The target is the DUF1828 domain-containing protein from Companilactobacillus.

Target sequence: MTSIANDKKKRESKMDNDSYLTFPFEMGTLKEIKIRKIISGDQISLTDDGKVVRELILAGIGLNQVQECATKFGVDFDNQTLTITTDIDHVKMAKDKILQTMLLLATR

Starting nanobody, numbered sequentially along the chain: QVQLQESGGGLVQAGGSLRLSCAASGNTVSRMPVGWYRQAPGKEREFVAGIIADDTLYADSVKGRFTISRDNAKNTVYLQMNSLKPEDTAVYYCAAVRGPLLTSYWGQGTQVTVSS

Predicted complex (target, then binder):
Amino acid sequence: MTSIANDKKKRESKMDNDSYLTFPFEMGTLKEIKIRKIISGDQISLTDDGKVVRELILAGIGLNQVQECATKFGVDFDNQTLTITTDIDHVKMAKDKILQTMLLLATR
Amino acid sequence: QVQLQESGGGLVQAGGSLRLSCAASGNTVSRMPVGWYRQAPGKEREFVAGIIADDTLYADSVKGRFTISRDNAKNTVYLQMNSLKPEDTAVYYCAAVRGPLLTSYWGQGTQVTVSS
């Protein structure tokens, strides 16, 4: 019988159906940046799952600064998480926008 | 600790080209986000180009004209600037980010002046 911990592990294994964009560079305490791709119908979302935002907050970057920068690049900032949703043909543009947001905030 | 030194700026006519260099010392920048920024007189500093791992990023105003690259053996990041316009006139800075507090290390800047 699958427990809640096994359900979490199975949802993480189901993330094999959600692919990751992995960038082998350090940001804060992270040794690499993982951006999760979520496919829903003809839409795709790229999200940091709040992990990059957490590093920015720990570094003293304010939530208003994150919101302002995210808005500039068309990236949604909600529940301390960066997400950009686009149709599947524009994944590269969406990737560029979320990475630009992260870089600009990290170099404030 | 990382020290950054820009070079390669100068005076150039519109339509010309320059290559800026950002030489790093004190630590390798191969795993750090590195960006180029510029500040024209009376304006806020703005993002120009960035390199994050193997991904390159560009402000819309420079796409197709500027190319960022990195030479890990020389610990140097470059900005190749082609088809320069008077609007590109600014002091250009490179910056790298390191550590758990995301400490930013900035160069001193190099002046680029594009005449009509």

All structures and outcomes below come from computational prediction rather than measurement, and real binding may differ.

## Mutant 1

Three nanobody replacements are combined: Arg31 to Phe, Ala53 to Phe and Leu57 to Lys. Arg31 shares a backbone hydrogen bond with target Glu26, Ala53 rests on target Pro24, and Leu57 lies against target Asp96, Leu99 and Gln100. The mutant scores far below the starting design, which remains the current lead. No reliable binding mode emerges, so the loss cannot be traced to one replacement.

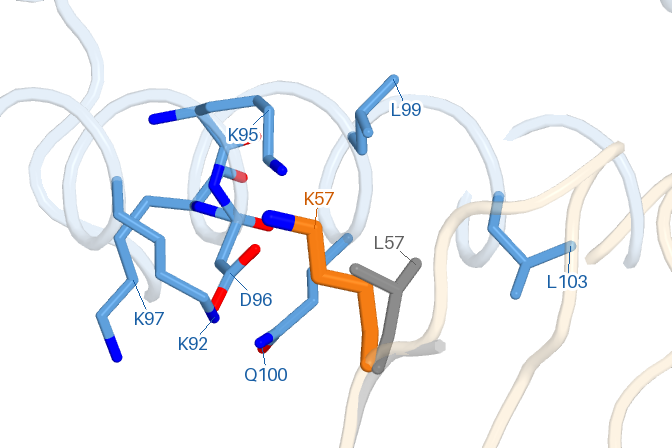
Leu57 to Lys, overlaid on the earlier pose near target Asp96, Leu99 and Gln100, with the old side chain gray, the new one orange and target residues blue. Each close-up shows one of several predicted models, with close polar atoms joined by dashes; the description keeps to bonds found in a majority of the models.

## Mutant 2

Ala53 to Ile enlarges the CDR2 residue that meets target Pro24. The predicted effect is negative, and the nanobody's placement becomes uncertain. There may be too little room beside this target loop for a branched side chain.

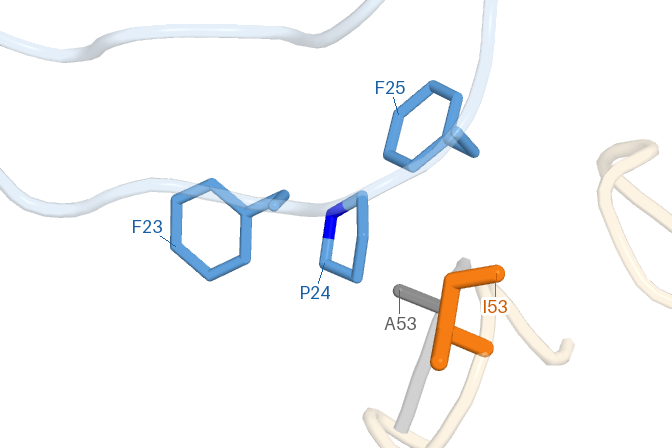
Ala53 to Ile beside target Phe23, Pro24 and Phe25.

## Mutant 3

Leu102 to Ala shortens a CDR3 side chain that sits among target Met27, Gly28, Leu56, Ala59 and Ala106. This is predicted to be severely damaging. The complex is no longer well defined, probably because a methyl group leaves this largely nonpolar pocket unfilled.

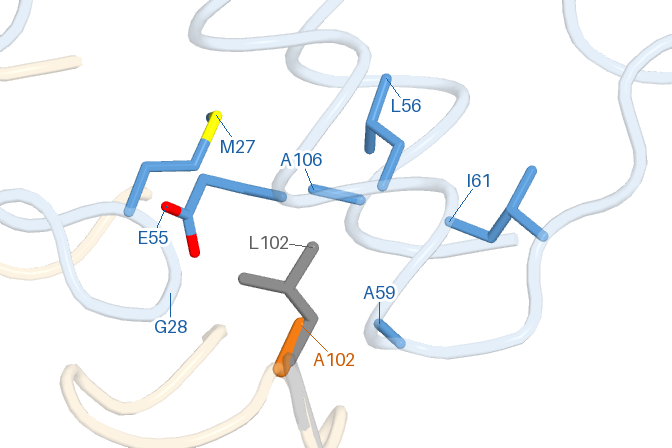
Leu102 to Ala, overlaid on the earlier pose among target Met27, Leu56, Ala59 and Ala106.

## Mutant 4

This mutant combines Gly50 to Asp, Gly99 to Asp and Leu101 to Ile. The original contacts are all light: Gly50 with target Leu103, Gly99 with target Gly28, and Leu101 with target Leu58, Ala59 and Arg108. It comes out far behind in the prediction, with no dependable pose. Carboxylates may be hard to fit where there were no side chains, although the three effects are not separated here.

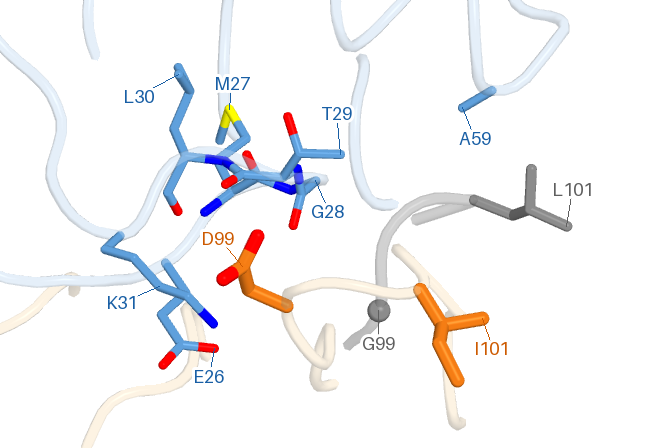
Leu101 to Ile and Gly99 to Asp, overlaid on the earlier pose near target Gly28 and Ala59.

## Mutant 5

Leu57 to Asp is paired with Val97 to Ile. Leu57 covers target Asp96, Leu99 and Gln100, while Val97 meets target Ala106 and Thr107. The pair is inferior by the score, and its contacts cannot be assigned. The new aspartate could be repelled by target Asp96, or the isoleucine could crowd the target helix.

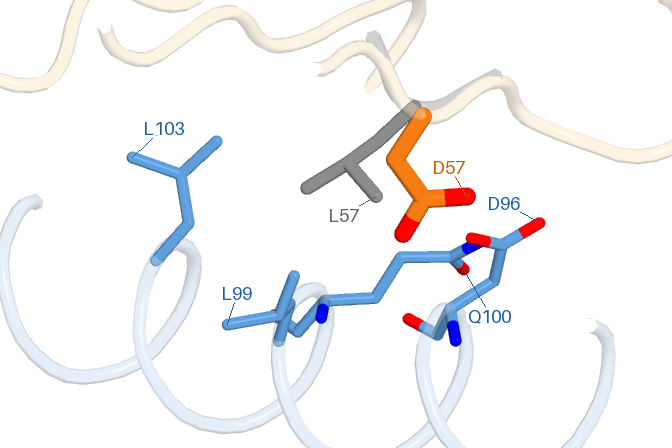
Leu57 to Asp, overlaid on the earlier pose near target Asp96, Leu99 and Gln100.

## Mutant 6

Leu102 to Phe offers an aromatic ring to the pocket lined by target Met27, Leu56, Ala59 and Ala106. The mutant scores below the current lead and has no settled binding mode. Since both a smaller and a larger residue lose ground, the pocket appears to select for shape as well as hydrophobicity.

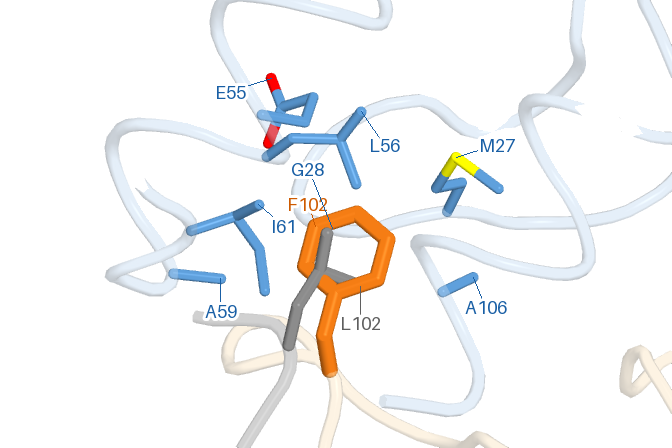
Leu102 to Phe among target Met27, Leu56, Ala59 and Ala106.

## Mutant 7

Pro33 to Ile changes the CDR1 residue lying against target Phe25. The replacement is predicted to be damaging and leaves the interface unresolved. Proline may both restrain the nanobody's backbone and present a compact surface to the aromatic ring, roles that isoleucine would fill poorly.

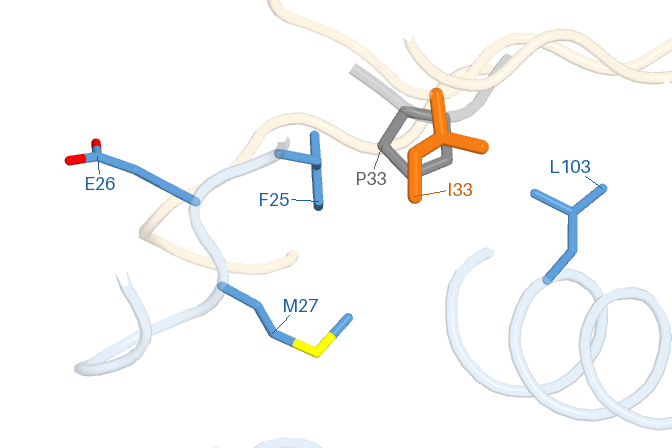
Pro33 to Ile near target Phe25, Met27 and Leu103.

## Mutant 8

Arg31 to Asn accompanies Ile52 to Tyr. Arg31 bonds to target Glu26 through the backbone, and Ile52 contacts target Phe25, Leu99 and Leu103. Together they come out behind in the prediction, without a trustworthy pose. Asparagine could in principle keep a backbone bond, which makes the tyrosine the likelier cause.

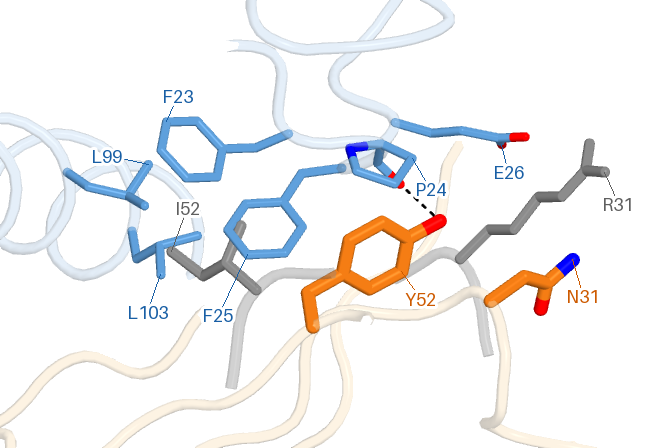
Ile52 to Tyr and Arg31 to Asn near target Phe25, Glu26, Leu99 and Leu103.

## Mutant 9

Ile52 to Tyr is now made alone, in the same hydrophobic cluster of target Phe25, Leu99 and Leu103. The predicted effect is again negative, so this replacement is sufficient for a loss. The pose is uncertain, but a long ring with a polar tip plausibly fits less well than isoleucine.

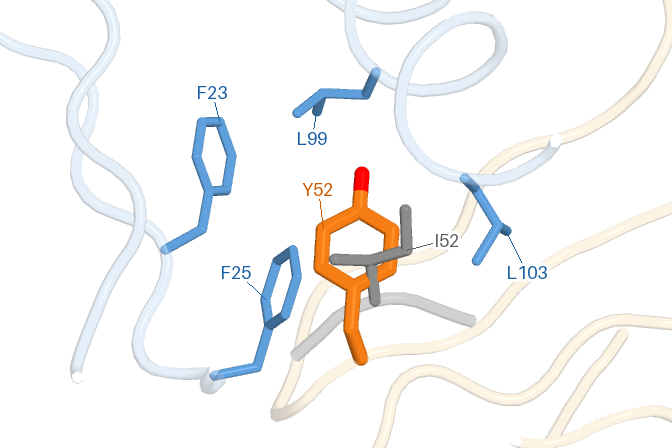
Ile52 to Tyr among target Phe23, Phe25, Leu99 and Leu103.

## Mutant 10

Gly50 to Ile adds a side chain where the nanobody only grazes target Leu103. It scores below the current lead, and no clear complex results. Aspartate here was also part of a losing mutant, suggesting that space is limited regardless of polarity.

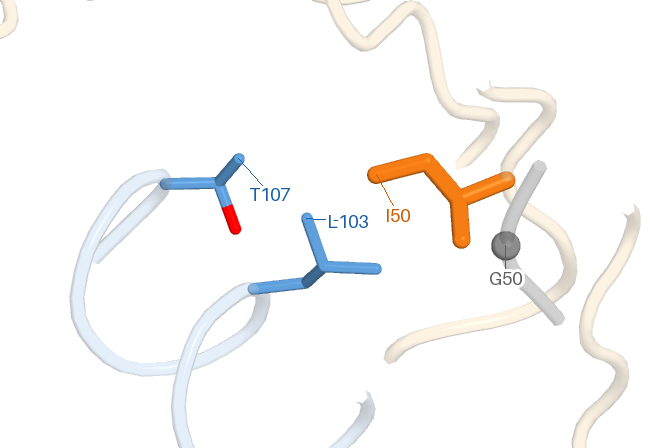
Gly50 to Ile near target Leu103 and Thr107.

## Mutant 11

Val97 to Tyr alters the CDR3 contact with target Ala106 and Thr107. By the score the mutant is inferior, and its orientation on the target is doubtful. As with isoleucine earlier, extra bulk may prevent a close approach to the end of the target helix.

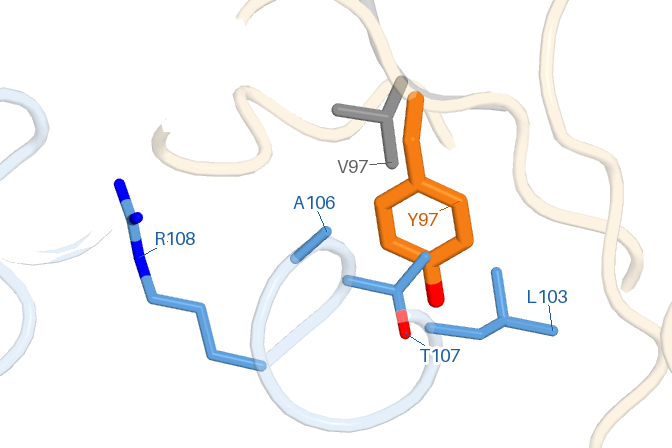
Val97 to Tyr, overlaid on the earlier pose near target Ala106 and Thr107.

## Mutant 12

Tyr58 to Phe is combined with Ser104 to Tyr. Tyr58 brushes target Gln100, and Ser104 makes slight contact with target Ala106 and Thr107. The combination comes out behind in the prediction and cannot be placed reliably. Crowding by the new tyrosine is possible, but the lost hydroxyl at nanobody position 58 may also matter.

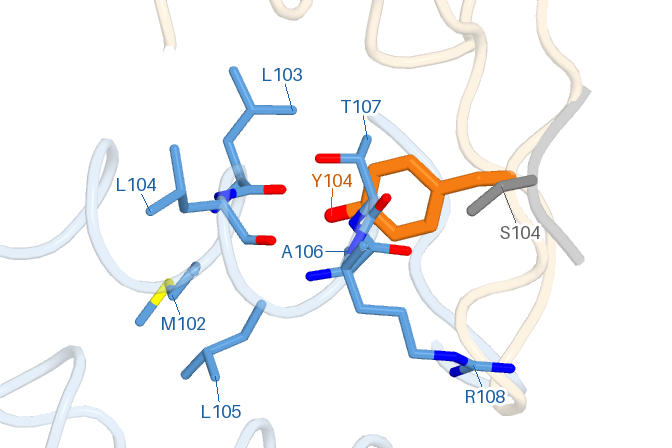
Ser104 to Tyr, overlaid on the earlier pose near target Ala106, Thr107 and Arg108.

## Mutant 13

The replacements are Arg31 to Lys, Ala53 to Gly and Asp55 to Tyr. Arg31 holds the backbone bond to target Glu26, Ala53 touches target Pro24, and Asp55 contacts target Phe23 while forming a salt bridge with target Lys95. The mutant scores above the starting design and becomes the current lead, carrying all three forward.

Lys31 preserves the backbone bond, and Gly53 only skims target Phe25. Tyr55 lies against target Phe23, Lys95 and Leu99 and hydrogen bonds to target Asp96. This broader contact may outweigh the lost salt bridge, although the gain belongs to the set as a whole.

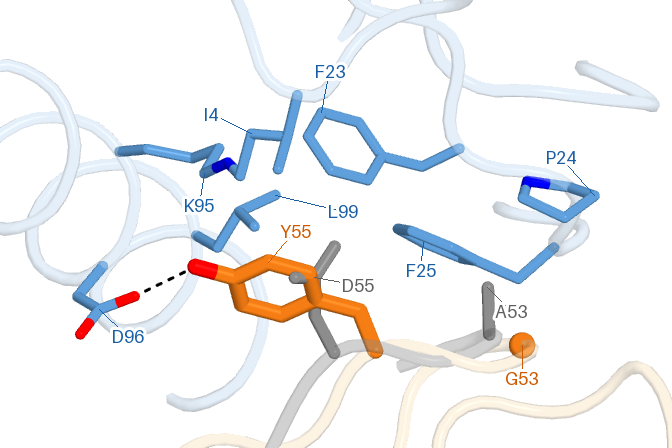
Asp55 to Tyr and Ala53 to Gly near target Phe23, Phe25, Lys95, Asp96 and Leu99.

## Mutant 14

Gly99 to Asp is made alone in the current lead, where the glycine lightly touches target Gly28. The predicted effect is strongly negative, with no credible pose. A close backbone approach may require glycine, and target Glu26 could repel the added charge. This replacement may also account for much of the loss in mutant 4.

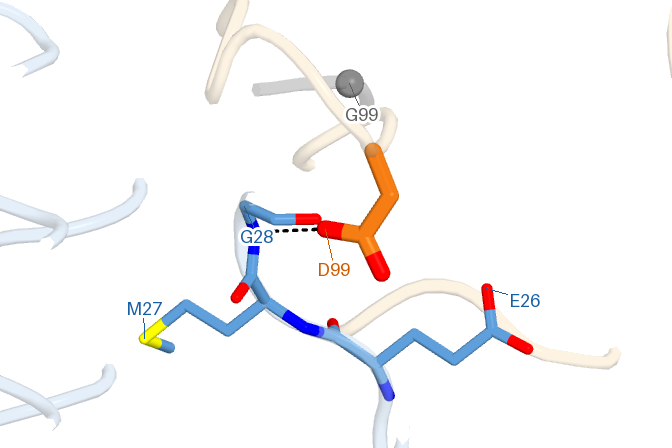
Gly99 to Asp beside target Glu26, Met27 and Gly28.

## Mutant 15

Two reversions, Gly53 to Ala and Tyr55 to Asp, join Leu102 to Ile. Gly53 is just within reach of target Phe25, and Tyr55 engages target Phe23, Lys95, Asp96 and Leu99. Leu102 contacts target Met27, Gly28, Leu56 and Ala59, with a backbone hydrogen bond to target Arg108. The mutant is inferior by the score, and its interface is undetermined. Losing the tyrosine's contacts or changing the branching in the pocket could each be responsible.

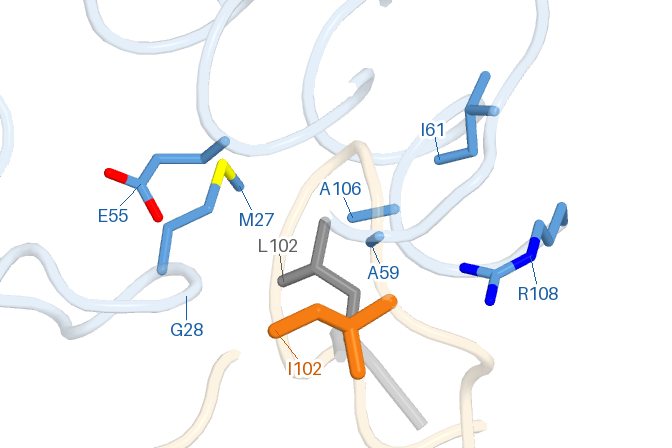
Leu102 to Ile, overlaid on the earlier pose near target Met27, Ala59 and Arg108.

## Mutant 16

Pro100 to Arg and Ser104 to Ala both lie in CDR3. Pro100 has marginal contact with target Gly28, Thr29 and Ala59, while Ser104 now hydrogen bonds to the backbone of target Ala106 and Thr107. The pair comes out far ahead in the prediction, and both replacements enter the current lead.

Arg100 only grazes target Glu26 and Gly28, and Ala104 rests against target Thr107. Elsewhere, nanobody Glu44 and Asp60 gain salt bridges to target Lys72 and Lys97, respectively, and Ile52 reaches target Pro24. Nanobody Lys31 loses its backbone bond, while Phe47 and Ile52 lose contact with target Leu103. These scattered changes suggest that the nanobody settles differently, though neither replacement can be credited alone.

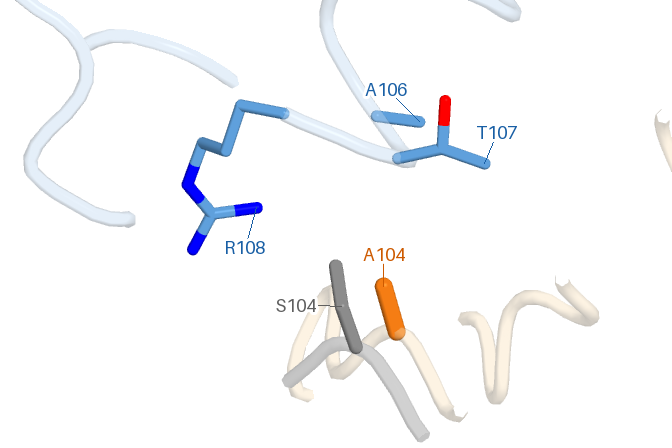
Ser104 to Ala beside target Ala106, Thr107 and Arg108.

## Mutant 17

Leu101 to Thr changes a CDR3 residue that has no persistent target contact in the current lead. The replacement is predicted to be advantageous and is carried forward. Thr101 makes no stable contact either, so direct interactions do not explain the gain. A smaller, polar residue may simply suit this part of the loop.

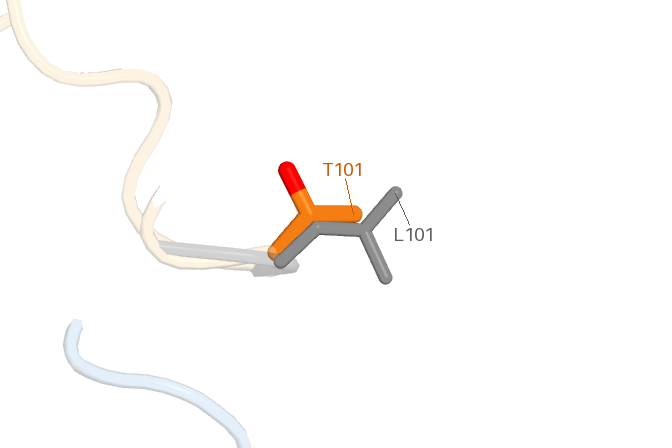
Leu101 to Thr, with no target residue near enough to be drawn.

## Mutant 18

This mutant combines Val34 to Leu, Ile52 to Val and Arg100 to Lys. Val34 brushes target Leu103, and Ile52 contacts target Pro24, Phe25 and Leu99. Arg100 now forms a salt bridge with target Glu26, while lying near the like charge of target Lys31. Although conservative, the replacements score far below the current lead and yield no reliable pose. Crowding from leucine, reduced packing by valine and altered salt-bridge geometry are all possible causes.

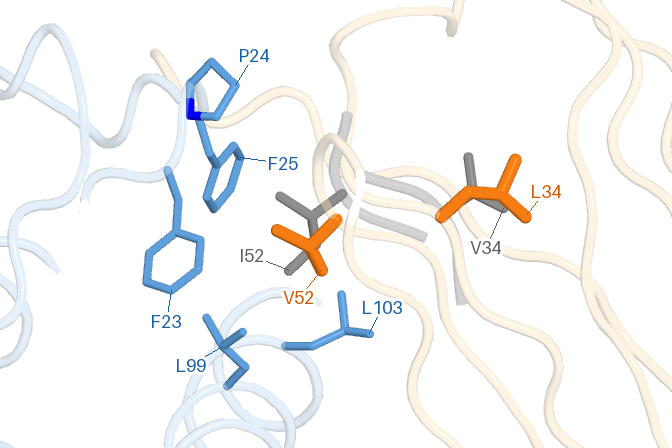
Ile52 to Val and Val34 to Leu near target Pro24, Phe25, Leu99 and Leu103.

## Final design and target preferences

Mutant 17 is the best design overall, scoring far above the start with a confidently predicted interface. It carries Arg31 to Lys, Ala53 to Gly, Asp55 to Tyr, Pro100 to Arg, Leu101 to Thr and Ser104 to Ala.

Final sequence: QVQLQESGGGLVQAGGSLRLSCAASGNTVSKMPVGWYRQAPGKEREFVAGIIGDYTLYADSVKGRFTISRDNAKNTVYLQMNSLKPEDTAVYYCAAVRGRTLTAYWGQGTQVTVSS

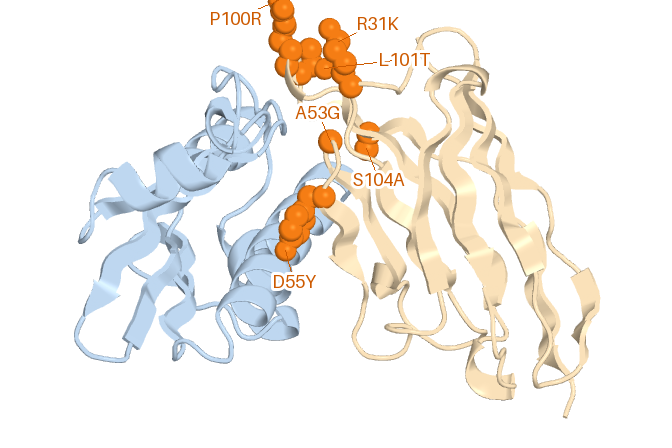
The final complex, with the target pale blue, the nanobody pale orange and the side chains that differ from the start as orange spheres.

The predictions favor closely fitted nonpolar contacts. Nanobody Leu102 suits the pocket of target Met27, Leu56 and Ala59, while Pro33 and Ile52 cover target Phe25. Along the target helix from Lys95 to Thr107, nanobody Tyr55 supplies a ring and a hydrogen bond to target Asp96, and Leu57 and Phe47 add hydrophobic surface. Target Thr107 is enclosed by small nanobody residues, Ala95, Val97 and Ala104, together with the hydrogen-bonding aromatics Tyr37 and Trp106.

Complementary charges complete the modelled interface, with nanobody Glu44, Asp60 and Arg100 facing target Lys72, Lys97 and Glu26, respectively, although none was tested alone. Nanobody Gly99 bonds backbone to backbone with target Gly28, and the predictions prefer threonine to leucine at nanobody position 101.

On the nanobody, the predictions most strongly disfavor Asp at 99 and Ala at 102. They also argue against added bulk at positions 33, 50, 52, 53, 97 and 102. Charged residues at 57 and a large ring at 104 appear only in losing combinations, so the case against them is less certain.